Biochemist: A histidine, able both to hydrogen-bond and to lend its ring to packing, sits on a strand at this site on YhbH, the bacterial sigma 54 modulation protein.

The target is: MDVHIEAKNVTLLPNWEEKINEEIAKIQRHFPDLIHHLRFELIGTKHHRLGYVEIHIVASVPGETIVVKRKGERVQLLLVECFDKLDRQIREYNRRRQGIIKSHEMHPVGSIKRIFREEGYGFLEGADGEEIYFQQSAVKTIPFKDLEVGDLVRYEGEQREKGPQAIWIKPAR

The starting minibinder, 67 residues long, is: MEPDRTATITIRERNDPDGTTATATASVEIDRDGRTRRRTAEATARGDDSSARARAMRRARDRLDRQ

Here is the predicted structure of the unmutated complex.
Amino acid sequence: MDVHIEAKNVTLLPNWEEKINEEIAKIQRHFPDLIHHLRFELIGTKHHRLGYVEIHIVASVPGETIVVKRKGERVQLLLVECFDKLDRQIREYNRRRQGIIKSHEMHPVGSIKRIFREEGYGFLEGADGEEIYFQQSAVKTIPFKDLEVGDLVRYEGEQREKGPQAIWIKPAR
Amino acid sequence: MEPDRTATITIRERNDPDGTTATATASVEIDRDGRTRRRTAEATARGDDSSARARAMRRARDRLDRQ
Repeated sequence: MDVHIEAKNVTLLPNWEEKINEEIAKIQRHFPDLIHHLRFELIGTKHHRLGYVEIHIVASVPGETIVVKRKGERVQLLLVECFDKLDRQIREYNRRRQGIIKSHEMHPVGSIKRIFREEGYGFLEGADGEEIYFQQSAVKTIPFKDLEVGDLVRYEGEQREKGPQAIWIKPAR
Repeated sequence: MEPDRTATITIRERNDPDGTTATATASVEIDRDGRTRRRTAEATARGDDSSARARAMRRARDRLDRQ
């Protein structure tokens, strides 16, 4: 993980630097090999009369960037608040990511093989090469008329008396 | 009229079988009257993840301050 620490118009005191390193190490232990790049900015203001500072944290993770921004007067407290918020946002990111992975693992991908548009049904080739029947009502997230032969779909199949049938299908992406 | 001052520390870490090596690059940039002056120093340290980084940062800052 690459780390970038920046202080603009404010001196980074040694005890603040030590706290930042402790919090970064904690994040790395909680989420090993997740963050590619971590940017930390401490920003003083030229016009602050109350000793306000800003903290910006930007964490680069697979597929997105997580941003935390906070203002405050007490840097040690602000550091804790920012890194706690970062931890929470990374946990939420992981929940979304794990949900996507489970969806892929539990539901196979097939391709649309035939569509009988006027009759309101079609067939897809399943992940294992079997032909699976589906009705128009099984098509989710898009209109049935928008399906085309060759489209990749996720599906849940079940065996029926007349052969395998999809309970639902939806675009794979 | 007051100059903008930016202090930056960038750390790259490399894990070896014997431990972590961290390289810190510390810089100070002063922007005054449309001109930018910059000083830079670099240091390397070994340790575990957090101690290597902290040592490298301290050494780089100390070298920068002595320029």

How do they meet?

Structural biologist: The structures and binding effects here are all computed, and would need experiments to confirm them. The binder's first strand pairs backbone to backbone with target V3, I5, A7 and N9, passing that histidine, H4. Binder E2 and D4 reach the target's loop residue K46, while R53, M57 and R61 on the binder's helix face a target helix.

Biochemist: In the first round, does T8->Y with R53->N bind more or less avidly than our baseline, the starting design?

Structural biologist: Far less avidly, by prediction. Binder T8 rests against target H4, while R53 hydrogen-bonds to target N21 and Q28 and leans on I24. The variant cannot be placed reliably, and either swap could be responsible.

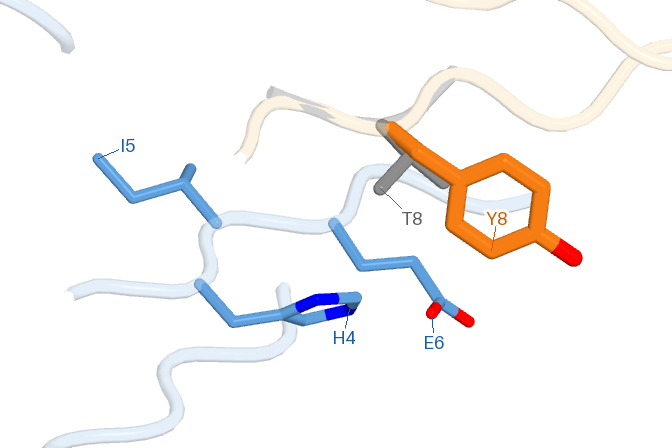
Binder T8->Y is shown with the old side chain gray, the new one orange, and target H4, I5 and E6 blue. Dashes in these pictures mark polar contacts in a single prediction; some don't hold up in repeat predictions, and the text doesn't count them.

Biochemist: Is R5->M with M57->L enhancing, neutral or detrimental for affinity?

Structural biologist: Detrimental, in the model. Binder position 5 keeps its backbone bonds to target N9. But M57 nestles against target I5, E17 and N21, whereas the shorter, branched leucine reaches only E17. Binder I11 and R53 also lose their packing against target V3 and I24. I suspect the leucine, though it is not isolated.

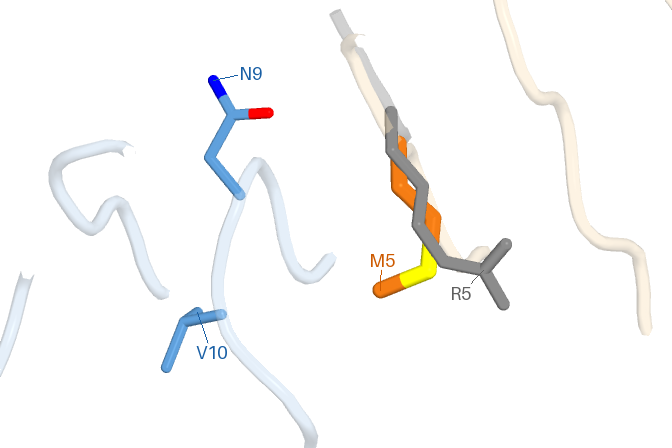
Binder R5->M appears beside target N9 and V10.

Biochemist: Is E13->P with R53->L likely to make the binder stickier?

Structural biologist: No, it is predicted to be much less sticky, with no dependable docking. Binder E13 only grazes target M1 and Q28, but proline may disturb its strand, and leucine cannot make R53's side-chain hydrogen bonds.

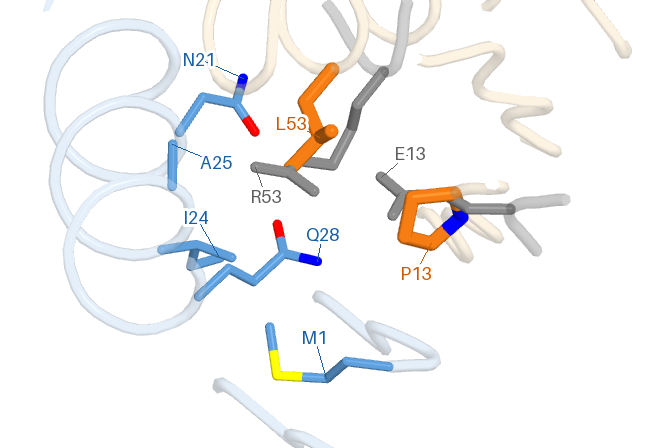
Binder R53->L and E13->P appear with target M1, N21, I24 and Q28.

Biochemist: Is R53->H alone tighter or looser than the baseline?

Structural biologist: Far looser, as computed, and no convincing complex emerges. Histidine can hydrogen-bond, but probably lacks the reach to bridge target N21 and Q28, two helical turns apart.

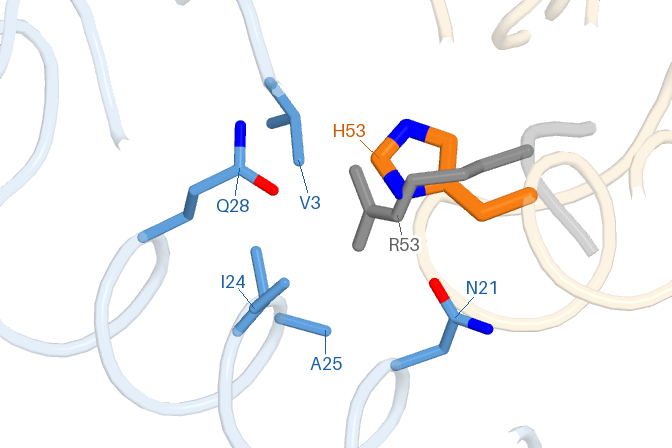
Binder R53->H is drawn with target N21, I24 and Q28.

Biochemist: Does E13->L improve recognition of the target?

Structural biologist: No, predicted recognition worsens. Binder L13 gains packing and a backbone bond with target V3, but at the strand's other end, E2 loses its hydrogen bond and D4 its salt bridge to target K46. Binder R53 also leaves target I24. The local gain seems to cost the wider fit.

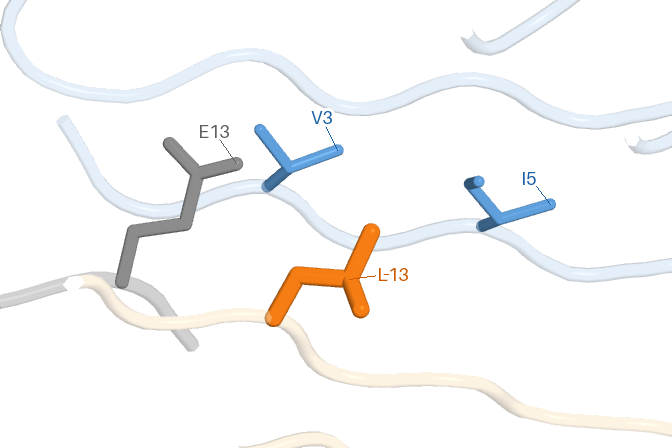
Binder E13->L is shown with target V3 and I5.

Biochemist: Does S50->P with R53->E improve or worsen binding?

Structural biologist: It greatly worsens modelled binding, leaving no trustworthy arrangement. Binder S50 merely brushes target A25. Proline might perturb the binder's helix, while glutamate shortens side chain 53 and reverses its charge.

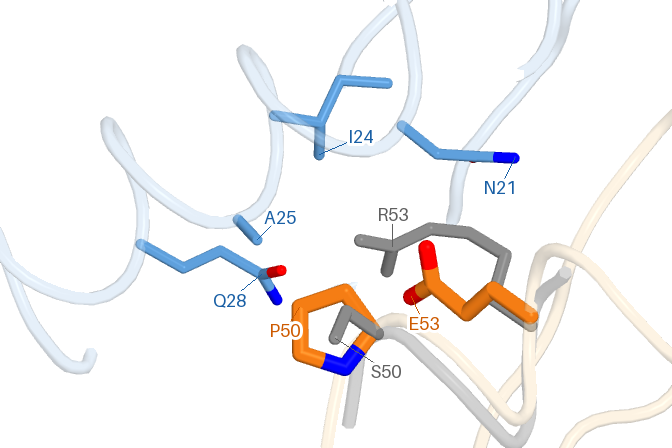
Binder R53->E and S50->P appear with target N21, I24, A25 and Q28.

Biochemist: Does R53->Y bind more or less avidly?

Structural biologist: Much less avidly, the prediction says, and its placement is uncertain. A rigid ring apparently cannot replace arginine's flexible stem against target I24 and its branched polar tip.

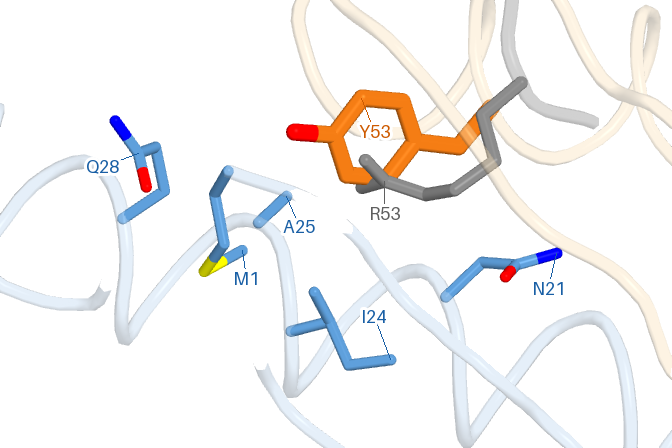
Binder R53->Y is shown with target N21, I24 and Q28.

Biochemist: How would you classify M57->Y: enhancing, neutral or detrimental?

Structural biologist: Detrimental to computed affinity. Tyrosine still touches target I5 and E17 and adds a hydrogen bond to E17, which binder R61 now also presses against. However, target N21 loses both its contact with position 57 and its hydrogen bond from binder R53, which may outweigh those gains.

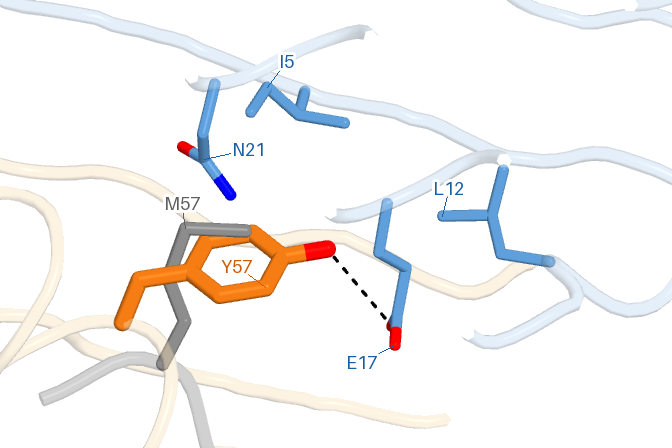
Binder M57->Y appears with target I5, L12, E17 and N21.

Biochemist: Would T10->P with R12->Y make it stickier?

Structural biologist: No, far less sticky is the expectation, with no credible bound structure. Binder T10 hydrogen-bonds to target H4, and R12 skims target D2. Proline removes the hydroxyl and suits strands poorly, though the tyrosine may contribute too.

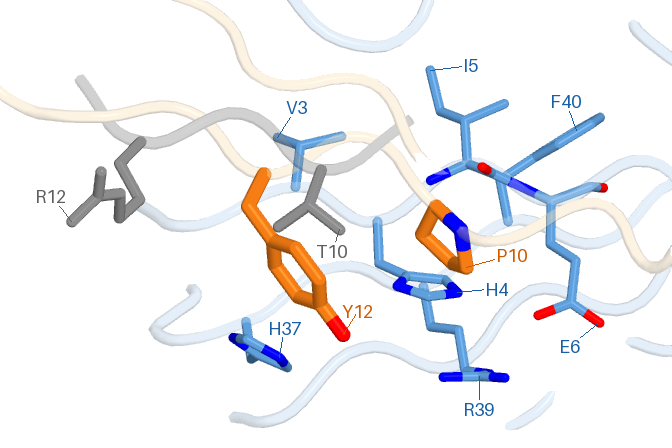
Binder T10->P and R12->Y appear with target residues including V3, H4, I5 and E6.

Biochemist: Is the binder's A7->G variant tighter or looser?

Structural biologist: Much looser, by prediction, without a reliable docking. Binder A7 pairs with target A7 through the backbone, which glycine could also do, so contacts alone don't explain it. Extra flexibility may unsettle the strand.

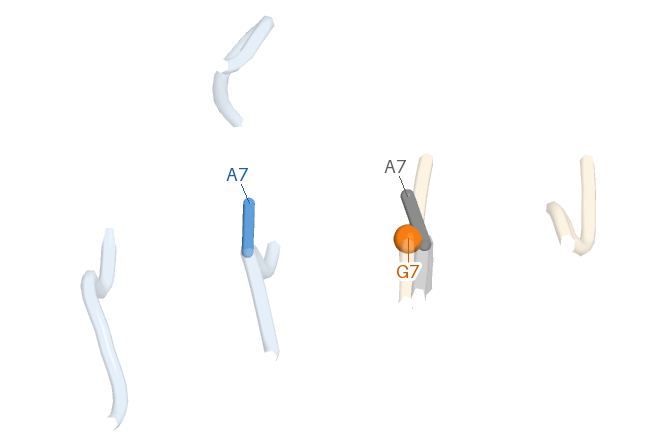
Binder A7->G is drawn with target A7.

Biochemist: Does T10->D with R53->L improve recognition?

Structural biologist: No, modelled recognition falls sharply, and the binder finds no clear position. Its hydrogen bonds to target H4, N21 and Q28 are all at stake, although earlier rounds cast suspicion on losing R53.

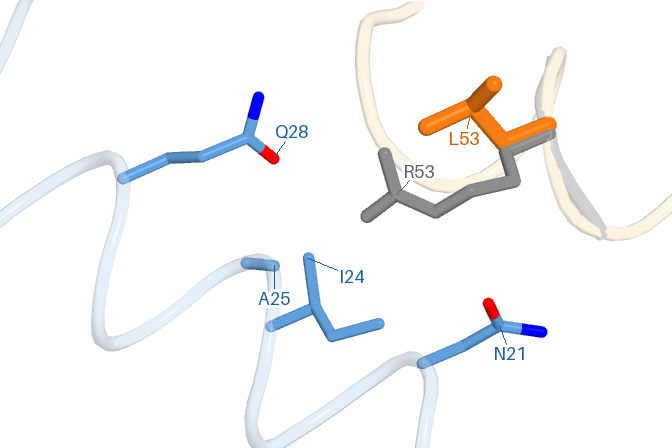
Binder R53->L appears with target N21, I24, A25 and Q28.

Biochemist: Does T10->D alone improve or worsen binding?

Structural biologist: It improves predicted binding and becomes the baseline. Aspartate keeps a hydrogen bond to target H4 and adds packing against it, plausibly because a carboxylate suits the histidine ring. Binder R53 also gains a bond to target N21's backbone. This points to R53->L as the previous round's problem.

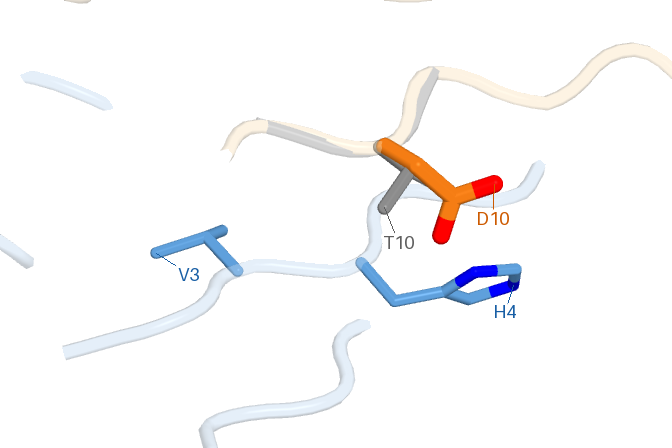
Binder T10->D is shown with target V3 and H4.

Biochemist: With D10 carried forward, does M57->A bind more or less avidly?

Structural biologist: Less avidly, as modelled. Alanine gives up target I5 and N21 and scarcely reaches E17, and binder R53 loses a hydrogen bond to N21. Methionine may both fill this space and support the neighbouring polar contacts.

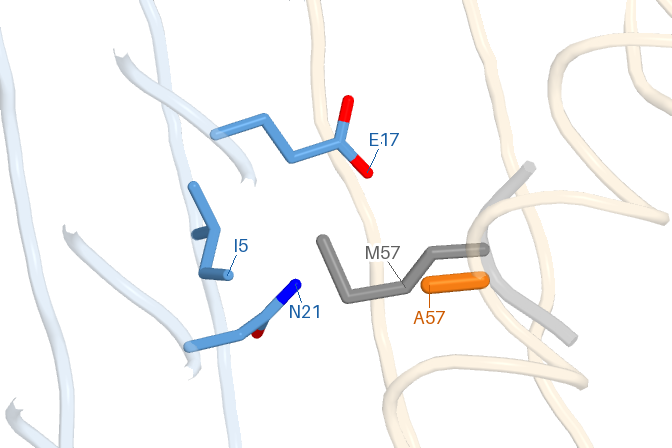
Binder M57->A appears with target I5, E17 and N21.

Biochemist: Is R53->W enhancing, neutral or detrimental?

Structural biologist: Severely detrimental in the prediction, which yields no well-defined complex. Bulk seems no substitute for arginine's hydrogen bonds to target N21 and Q28.

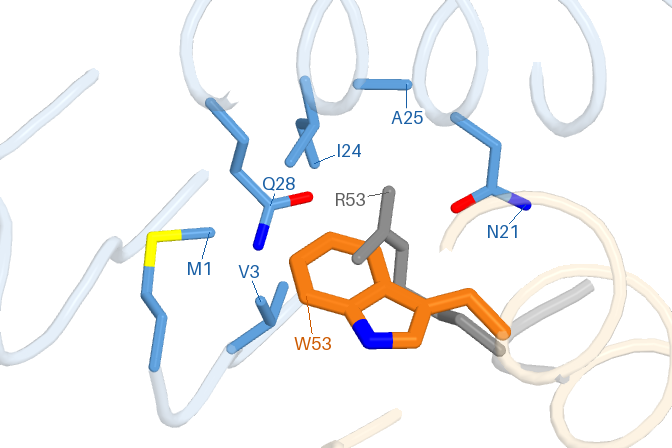
Binder R53->W is drawn with target N21, I24 and Q28.

Biochemist: Is E13->D likely to be stickier?

Structural biologist: No, it is expected to be less sticky. Glutamate lightly touches target M1, D2 and Q28, and aspartate only M1. Binder R53 loses a hydrogen bond to target N21 and its packing against I24. Since charge is unchanged, glutamate's length may help position that arginine.

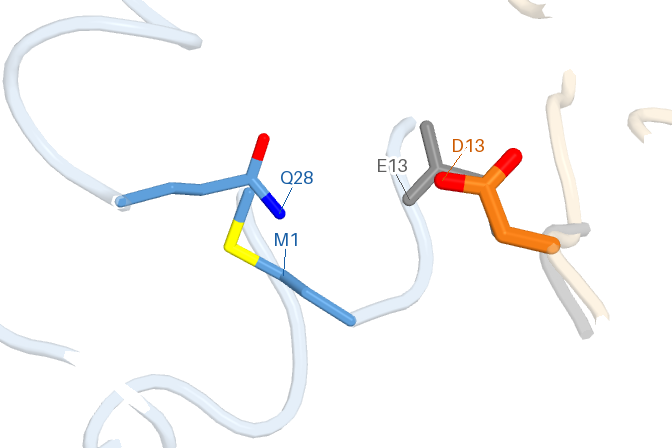
Binder E13->D appears with target M1 and Q28.

Biochemist: Is R5->I with A54->R tighter or looser than the baseline?

Structural biologist: Tighter, as computed, so both swaps join the baseline. Binder I5 retains the backbone bonds to target N9, and its branched side chain generally favors strands. On the binder's helix, R54 lies against target N21, which alanine hardly reaches. Either or both could supply the gain.

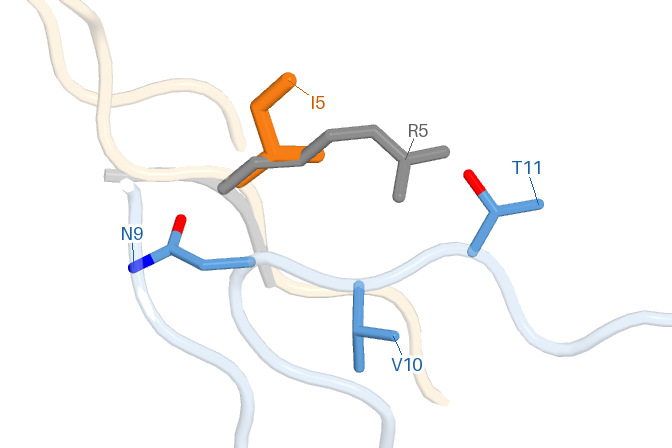
Binder R5->I is shown with target N9, V10 and T11.

Biochemist: Does T8->S with E13->P improve recognition?

Structural biologist: No, predicted recognition is far worse, with no secure placement. Serine lacks a methyl group where binder T8 now meets target H4 and E6, and proline may distort the strand. Their effects cannot be separated.

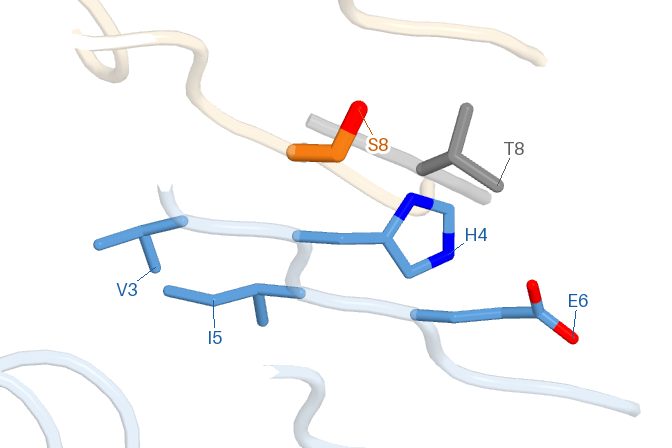
Binder T8->S appears with target V3, H4, I5 and E6.

Biochemist: Does R12->K improve or worsen binding?

Structural biologist: Neither; it looks neutral in the model, so R12 stays. Arginine rests against target D2, while lysine only grazes it. Keeping the positive charge may suffice, or this contact may matter little.

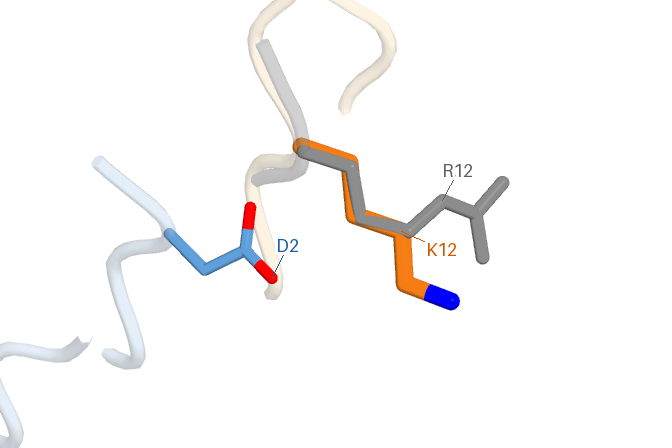
Binder R12->K is drawn with target D2.

Biochemist: Which design comes out best overall?

Structural biologist: The one carrying R5->I, T10->D and A54->R, which is predicted to bind far better than the start.

Its sequence is: MEPDITATIDIRERNDPDGTTATATASVEIDRDGRTRRRTAEATARGDDSSARRRAMRRARDRLDRQ

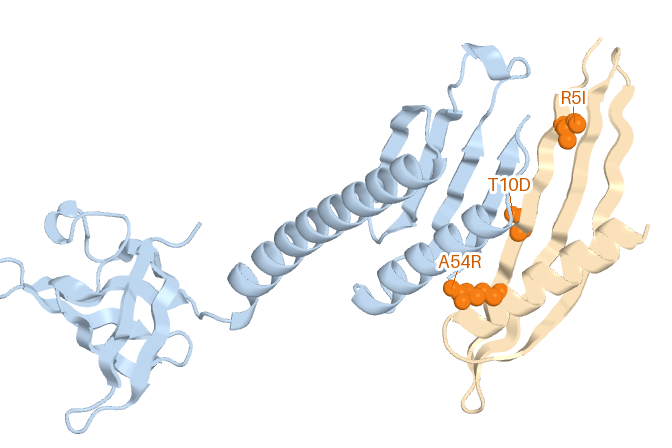
The whole final complex shows the target pale blue, the binder pale orange, and side chains changed from the start as orange spheres.

Biochemist: So what does this target want from a binder?

Structural biologist: The predictions favor a regular strand, with binder positions 5, 7, 9 and 11 pairing along the target's backbone, aspartate at 10 for target H4, and D4 in reach of target K46. On the binder's helix, they favor long, hydrogen-bonding arginine at 53 for target N21, I24 and Q28, and flexible, hydrophobic methionine at 57, with R61 salt-bridging target E17. Binder I5 and R54 are favored as a pair.

They argue against replacing binder R53, putting glycine at 7, or using leucine, tyrosine or alanine at 57, all three of which lose contact with target N21. Strand prolines look risky, though they only appear alongside other swaps. They also favor keeping binder E13, which has little direct contact with the target yet may help hold the interface in place.